Problems in Binder Design: A Minibinder for a BlaI/MecI/CopY Family Regulator

The target is a BlaI/MecI/CopY family transcriptional regulator from Bacteria, possibly a single domain of it.

Target sequence: MNTKSSTHPELTETELEVMKTLWSQGESSAREAHERLAHRLGWAYTTSRTTLDRMVDKGLVERRSSHGLYLYDAAVSRPVGLAGLVQRLAGRVLEVEASRVVSLFTEGLELSAEEVAELEALIEESEP
Starting design, a 64-residue minibinder: SRRLRRARRLYRENRRYYRALKRRIDAAEPEDVSEDARMLLRVLADNIERLSVAIVEEEAREAQ

A model of the two together, with the target as the first chain:
Amino acid sequence: MNTKSSTHPELTETELEVMKTLWSQGESSAREAHERLAHRLGWAYTTSRTTLDRMVDKGLVERRSSHGLYLYDAAVSRPVGLAGLVQRLAGRVLEVEASRVVSLFTEGLELSAEEVAELEALIEESEP
Amino acid sequence: SRRLRRARRLYRENRRYYRALKRRIDAAEPEDVSEDARMLLRVLADNIERLSVAIVEEEAREAQ
């Protein structure tokens, strides 16, 4: 029996904000990510650092060493990170097929045309 | 322009979904509202704000 029904991450609200930060500014030190997260969420530095490390453990963020410092980057692309979220919100809140409402998410989340096409493909692949 | 027409269409669509969802949330007890509903409302609000800025900027460019 195959219990795998979805490979798409389902980001929480907090995780979405972190991913949006990394997708927007790219690979970042904890300090660089914190400056944006503090502005948006009011987090202390230790909160930002702990959240980043927790998201590394979840596979949403990659951490690597560079010159003695940790750098963090998104481990999933915008399409991959958003597909499960779009499906969940469309299905559970709007009660429509995600493919019908992808456009609601594309402009506000700054997806390129190629990223939109990939997101649409991921959603279509996941639907029975 | 096509960019302005698209942005206005997306703005109206997001605003329509936002208003409907907010009405449902406001009519419910806070503990009966799912985290997904609250998250979607925030996503729609952020989209509306971003689209309103984009529309103003594009209108200014076309007025030039």

The structures and outcomes below all come from a structure prediction model; none has been tested by experiment.

1. Problem. The starting design is the first incumbent, meaning the best design so far. The mutations are E13D/A37L/L40E. On the binder's helix 1, E13 hydrogen-bonds to the target's S103 and rests on L104. On helix 2, A37 sits against V93, and L40 is buried among L89, V93, L94 and F105. Is E13D/A37L/L40E predicted to be harmful or helpful to the complex?
Solution. Harmful, by a large predicted margin; the incumbent stays. The model no longer places the binder with confidence, so no new contacts can be read. A likely contributor is L40E, which puts a negative charge among greasy target side chains, though the three mutations are not separated here.

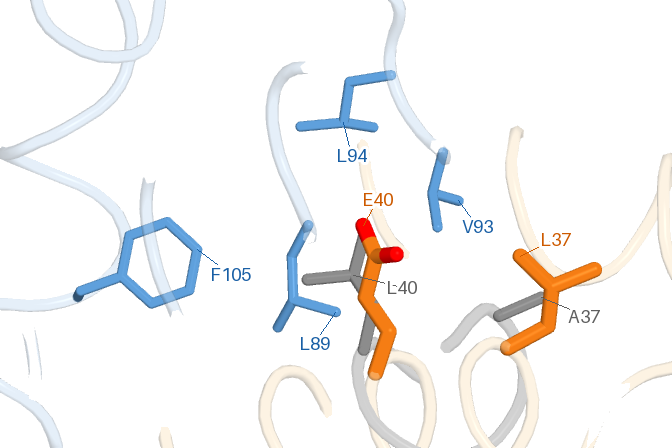
Close-up of L40E and A37L laid onto the earlier design's pose, with the old side chains gray, the new ones orange and the target's L89, V93, L94 and F105 blue. Only one of the repeated predictions is pictured each time, with dashes for its possible hydrogen bonds; the text goes by what most predictions agree on, which may be fewer bonds.

2. Problem. L40M acts alone at the same helix 2 position, where L40 touches the target's L89, V93, L94 and F105. Describe its predicted binding consequence.
Solution. Improvement, in the model's estimate, and M40 joins the incumbent. M40 keeps all four of L40's neighbors. Elsewhere M39 now reaches L89, L44 reaches L104 and N47 reaches E107, while R6 loses its salt bridge with E107 and V43 its contact with F105. Methionine is also nonpolar and similar in size, which fits the unchanged contacts, but they do not clearly explain the gain.

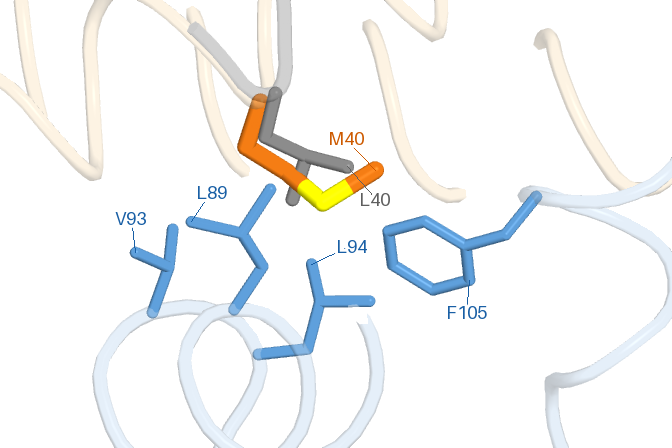
Close-up of L40M beside the target's L89, V93, L94 and F105.

3. Problem. R50Q is a single mutation toward the end of helix 2. R50's side chain hydrogen-bonds to the backbone of the target's E107, and it also lies against G108. Is the design predicted to gain or lose affinity relative to the incumbent?
Solution. It is predicted to lose affinity, so R50 stays. Q50 still lies on G108, but the hydrogen bond to E107 is gone, as are the contacts of M39 with L89 and N47 with E107. Glutamine is shorter and uncharged, which probably makes it a poorer partner here.

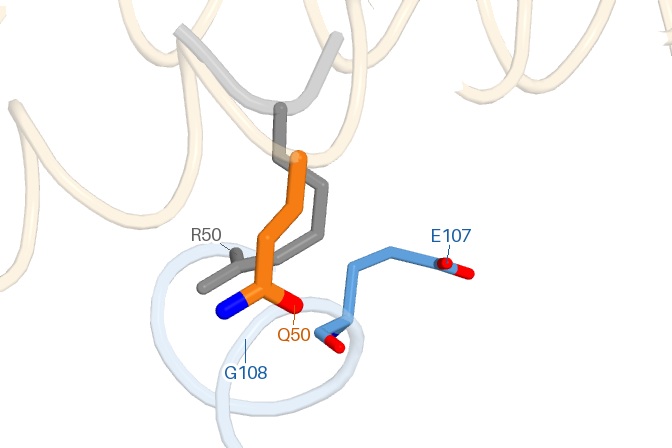
Close-up of R50Q beside the target's E107 and G108.

4. Problem. L10N/Y17R/L51W changes three positions. On helix 1, L10 only grazes the target's S103 and E107, while Y17 lies across L94, V101 and L104. On helix 2, L51 rests on E107. Is predicted binding lost with these mutations?
Solution. Yes, predicted binding declines sharply, and the incumbent is unchanged. No dependable placement of the binder emerges. Y17R may well contribute, since it trades an aromatic ring for a charge beside three nonpolar residues, but the design cannot apportion blame.

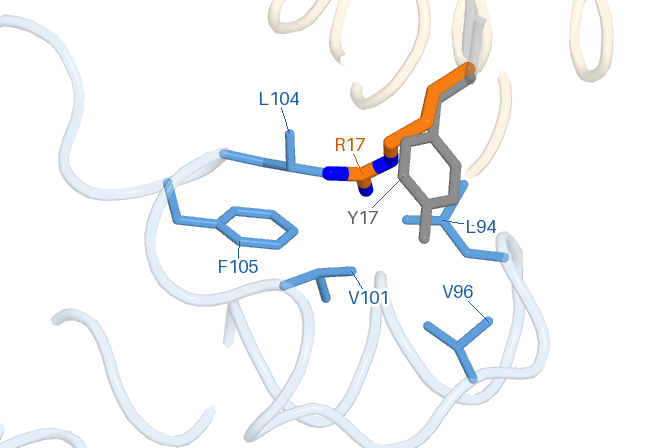
Close-up of Y17R laid onto the earlier design's pose, with the target's L94, V96, V101, L104 and F105.

5. Problem. The mutations are L21I/D36E/N47M/R50M. L21, on helix 1, touches the target's V93. On helix 2, D36 forms salt bridges with R88 and R92 and touches L89, N47 hydrogen-bonds to the backbone of L104 and meets E107, and R50 hydrogen-bonds to the backbone of E107. Where does this design stand relative to the incumbent in predicted binding?
Solution. Far behind it, according to the model, so none of the four is kept. The binding pose is lost. Perhaps the two methionines matter most, as nonpolar side chains replacing two that hydrogen-bond to the target, yet this remains a guess among four changes.

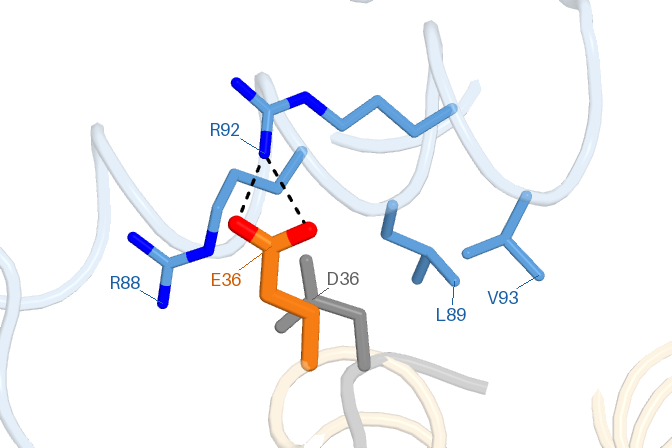
Close-up of D36E beside the target's R88, L89, R92 and V93.

6. Problem. N47E tests one position on helix 2. N47's side chain hydrogen-bonds to the backbone of the target's L104 and lies against E107. Is the mutation predicted to be harmful or helpful?
Solution. Harmful, with a large predicted drop; N47 remains. The model cannot settle on a pose. Because the mutation is alone, the loss belongs to it, and the probable reason is charge: E47 would bring a second negative group close to the target's E107.

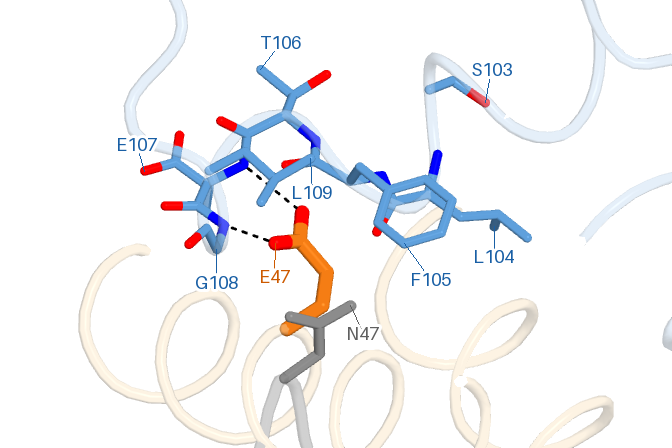
Close-up of N47E beside target residues including S103, L104, E107 and G108.

7. Problem. L10Q/D36S/A37L combines one helix 1 mutation with two on helix 2. L10 makes only slight contact with the target's S103 and E107. D36 pairs with R88 and R92, and A37 lightly meets V93. What is the predicted binding consequence?
Solution. Decline, predicted to be large, and the incumbent carries on. Again there is no reliable pose to inspect. D36S removes the negative charge that pairs with two target arginines, a plausible source of trouble, though L10Q and A37L change at the same time.

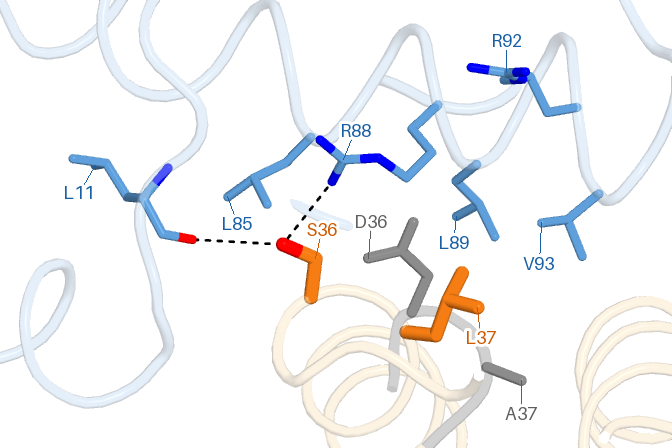
Close-up of D36S and A37L beside target residues including R88, L89, R92 and V93.

8. Problem. E13M/M39F/R42Q/L44V touches both helices. E13 rests on the target's L104, as does L44. M39 sits among E13, L16, L85 and L89 of the target, and R42 forms a salt bridge with that same target E13. Does the design gain or lose predicted affinity?
Solution. It loses a great deal of predicted affinity, and all four mutations are dropped. The complex has no trustworthy arrangement. Q42 is uncharged and cannot keep the salt bridge with the target's E13, which may be part of the cause; the others remain untested singly.

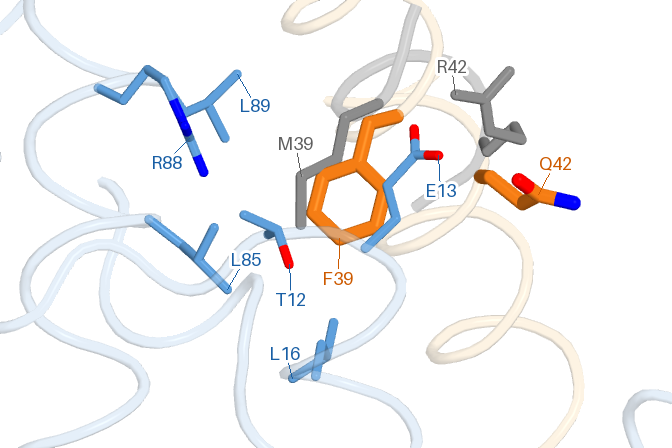
Close-up of M39F and R42Q beside the target's T12, E13, L16, L85, R88 and L89.

9. Problem. M40Y returns to the position changed by L40M. M40 is surrounded by the target's L89, V93, L94 and F105. Is predicted binding lost with this single mutation?
Solution. Yes, it falls steeply in the prediction, and M40 stays. The pose is no longer resolved. With nothing else changed, the loss is Y40's own, likely because a bulkier aromatic ring carrying a polar hydroxyl suits this nonpolar spot poorly.

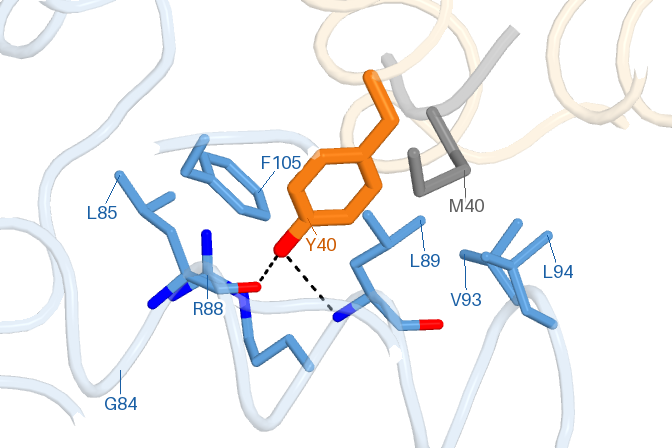
Close-up of M40Y beside target residues including L89, V93, L94 and F105.

10. Problem. L21A/M40L/N47V restores the starting residue at position 40 and adds two mutations. L21 touches the target's V93, M40 has its four nonpolar neighbors, and N47 hydrogen-bonds to the backbone of L104 and meets E107. Where does the design stand relative to the incumbent?
Solution. Far behind, as modelled, so the incumbent keeps its place. The interface cannot be read with confidence. V47 has no side chain group for hydrogen bonding, and A21 is much smaller than leucine; either could weaken the complex, but their shares are unknown.

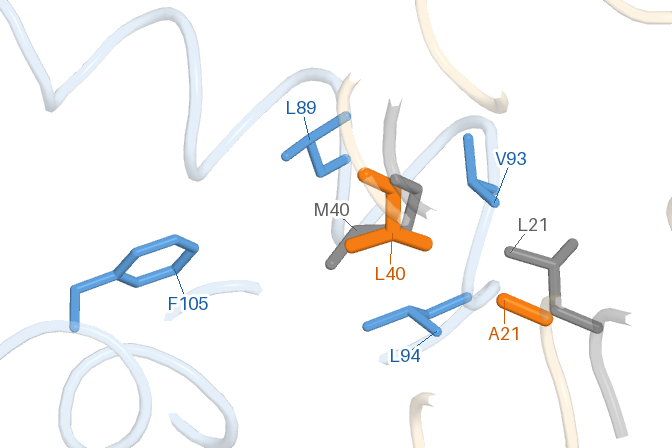
Close-up of M40L and L21A beside the target's L89, V93, L94 and F105.

11. Problem. The mutations are R24V/A37D/R50A. R24, near the end of helix 1, hydrogen-bonds to the backbone of the target's V93. A37 lightly meets V93, and R50 hydrogen-bonds to the backbone of E107 while resting on G108. Harmful or helpful, by prediction?
Solution. Harmful, and severely so in the model; nothing is carried forward. The binder loses its defined position. Both arginines give way to nonpolar side chains that cannot make those hydrogen bonds, a reasonable partial explanation that leaves A37D's role open.

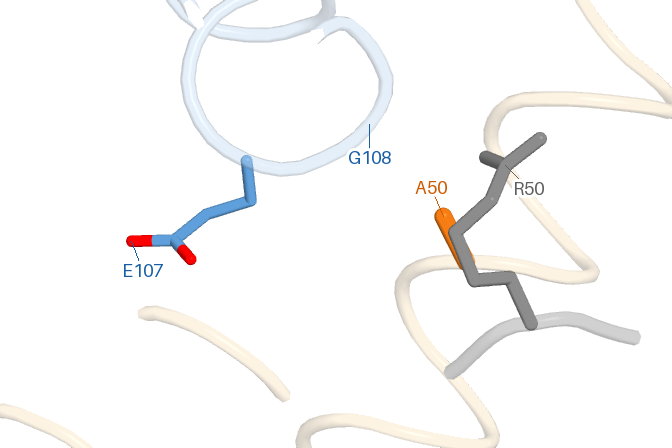
Close-up of R50A beside the target's E107 and G108.

12. Problem. E13R/M40F/A45R is next. E13 rests on the target's L104, M40 on L89, V93, L94 and F105, and A45, on helix 2, has no steady contact. Give the predicted binding consequence.
Solution. Decline, and a large one by prediction. The incumbent stands, and the variant has no pose worth interpreting. F40 is nonpolar but aromatic and bulkier than methionine, so a poor fit is possible; the two added arginines prevent a firm conclusion.

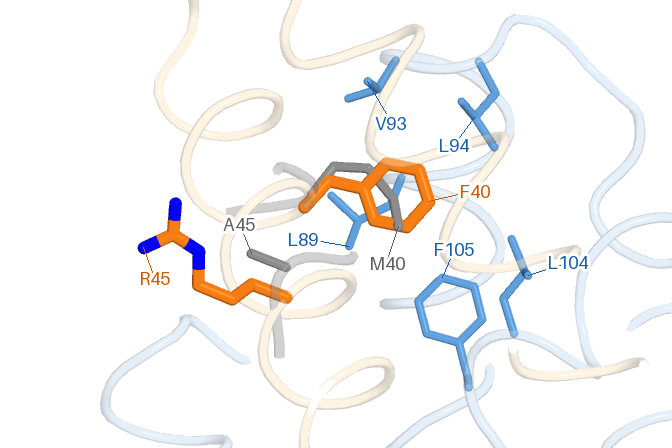
Close-up of M40F and A45R beside the target's L89, V93, L94, L104 and F105.

13. Problem. L10R/R24K/A37S/M39F changes four positions. L10 grazes the target's S103 and E107, R24 hydrogen-bonds to the backbone of V93, A37 has slight contact with V93, and M39 sits among E13, L16, L85 and L89. Is predicted affinity gained or lost?
Solution. Gained, according to the model, and all four mutations enter the incumbent. R10 forms a salt bridge with E107 and hydrogen-bonds to the backbone of S103. F39 keeps M39's neighbors and adds T12, while K24 and S37 make only light contact. R10's opposite charge to E107 probably helps, but the gain belongs to the set.

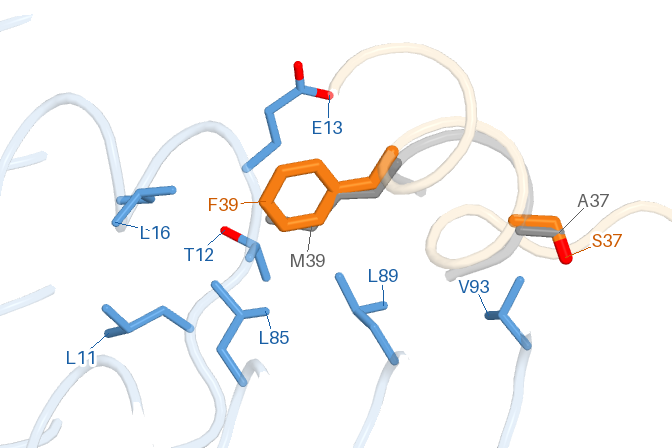
Close-up of M39F and A37S beside target residues including T12, E13, L16, L85 and L89.

14. Problem. R10M/Y17R/R42H/N47R alters two residues on each helix. R10 pairs with the target's E107, Y17 covers L94, V101 and L104, R42 pairs with the target's E13, and N47 hydrogen-bonds to the backbone of L104. Is predicted binding lost?
Solution. Yes, it drops heavily in the prediction, and all four original residues remain. No clear pose survives. M10 cannot form the salt bridge with E107, which may account for some of the loss, but three other contact residues change too.

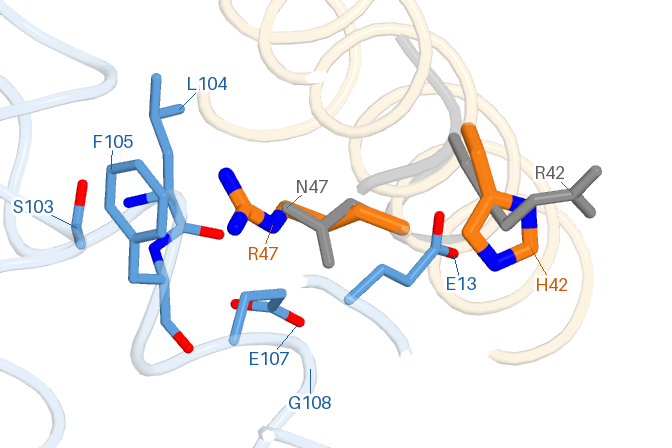
Close-up of R42H and N47R laid onto the earlier design's pose, with target residues including E13, L104, E107 and G108.

15. Problem. The mutations are E13L/V43L/E49Q. E13 lies against the target's L104, V43 on helix 2 just brushes L104, and E49 has no steady contact. Where does this design stand relative to the incumbent in predicted binding?
Solution. Ahead of it, by the model's reckoning, and all three mutations are carried forward. L13 still rests on L104, L43 now reaches F105, and Q49 remains without a steady contact. Nonpolar leucines plausibly suit L104 and F105 better, though the mutations are not tested apart.

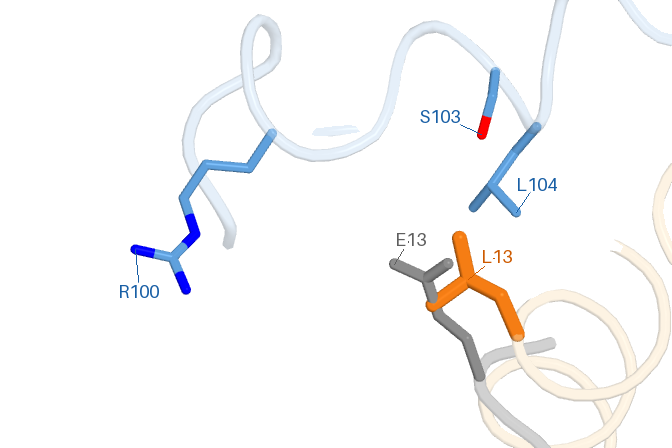
Close-up of E13L beside the target's R100, S103 and L104.

16. Problem. D36E/F39V/D46L lies entirely on helix 2. D36 forms a salt bridge with the target's R88 and touches L89, F39 sits among T12, E13, L16, L85 and L89, and D46 barely meets R40. Harmful or helpful, by prediction?
Solution. Harmful, with a large computed loss; the incumbent is retained. The binder's placement becomes uncertain. V39 is much smaller than phenylalanine and may leave its nonpolar neighbors poorly covered, but D36E and D46L could matter as well.

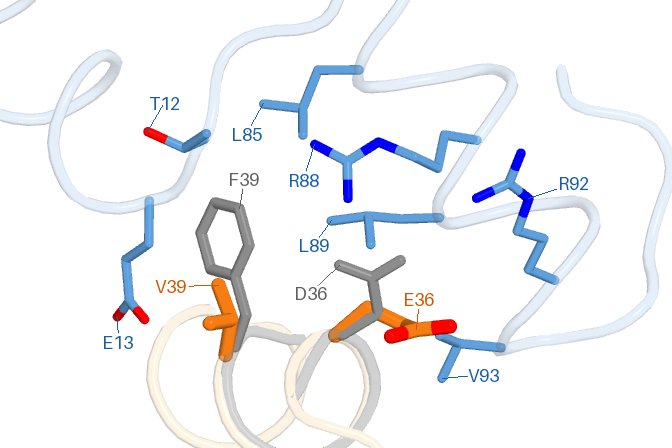
Close-up of F39V and D36E laid onto the earlier design's pose, with target residues including T12, E13, L85, R88 and L89.

17. Problem. The mutations are N14Y/Y17M/N47G. N14, on helix 1, barely meets the target's L104. Y17 covers L94, V101 and L104, and N47 hydrogen-bonds to the backbone of L104 while touching E107. What is the predicted consequence?
Solution. Decline, in the prediction, so the mutations are set aside. This time the pose is readable. Y14 hydrogen-bonds to the backbone of L104 and rests on it, but M17 keeps only V101, G47 hardly touches L104, and K24 loses a salt bridge with E95. Glycine has no side chain to replace N47's hydrogen bond, so Y14's new contacts may not compensate.

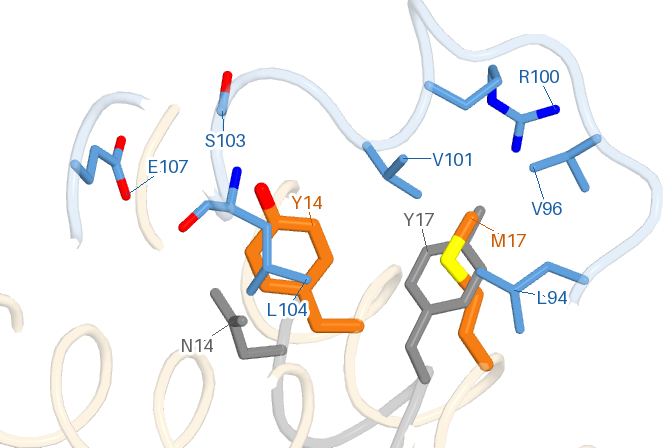
Close-up of Y17M and N14Y beside target residues including L94, V101, S103 and L104.

18. Problem. Y17H/K24R/M40L/L51T spans both helices. Y17 covers the target's L94, V101 and L104, K24 pairs with E95, M40 has its four nonpolar neighbors, and L51 rests on E107. Is predicted affinity gained or lost?
Solution. Lost, the model predicts, and the incumbent remains. H17 touches only L104. R24 exchanges the salt bridge with E95 for a hydrogen bond to the backbone of V93, while L40 and T51 keep their predecessors' contacts. The smaller, more polar H17 probably covers the nonpolar patch less well, but the loss is shared by four mutations.

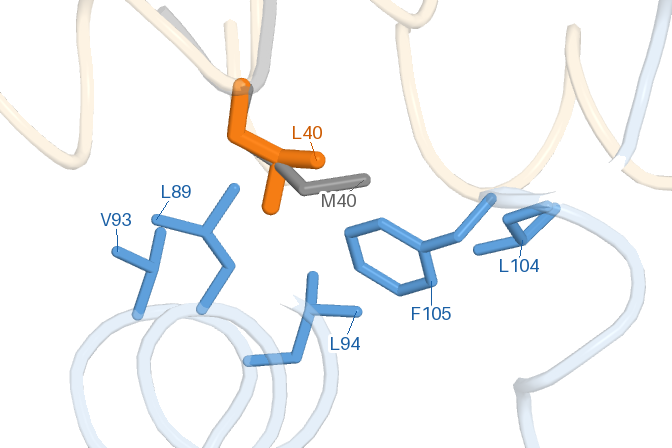
Close-up of M40L beside the target's L89, V93, L94, L104 and F105.

The overall best is the E13L/V43L/E49Q design, which also carries L10R, R24K, A37S, M39F and L40M. It is predicted to be far better than the starting design.

Final design: SRRLRRARRRYRLNRRYYRALKRKIDAAEPEDVSEDSRFMLRLLADNIQRLSVAIVEEEAREAQ

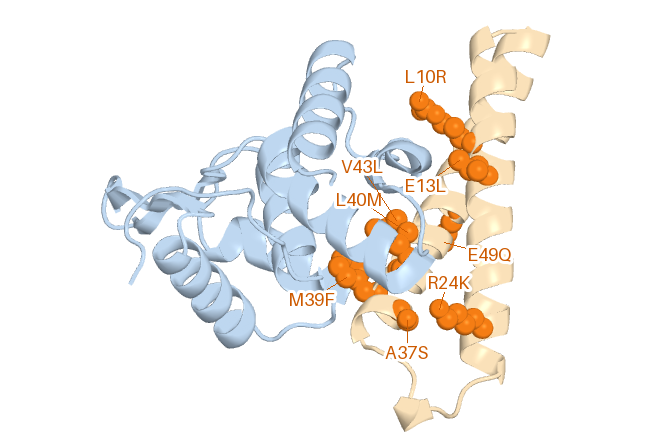
The whole final complex, with the target pale blue, the binder pale orange and the side chains that differ from the start shown as orange spheres.

What this target wants from a binder

The predictions favor a nonpolar core with charged and polar contacts around it. Position 40 is central: it needs a medium-sized nonpolar side chain among the target's L89, V93, L94 and F105. Methionine beats leucine when tested alone, and tyrosine fails alone. Position 39 also lies in a largely nonpolar site, where phenylalanine appears in one improved set and one failed set, so its value depends on company or remains unsettled. Y17 is best left aromatic, since every set replacing it with arginine, methionine or histidine does worse.

Around this core, the evidence is clearest for N47 and R50. N47E and R50Q each do worse alone, favoring a neutral hydrogen-bonding residue at 47 and arginine at 50. Position 10 seems to welcome a positive charge facing the target's E107, and position 24 a lysine near E95. D36 and R42 pair with the target's R88 and E13, and every set that changes them declines. These four lessons rest on combined mutations, as does the preference for leucine at 13 and 43.

What the predictions advise against is a negative charge at 47, an aromatic ring at 40, and the loss of several anchoring contacts at once.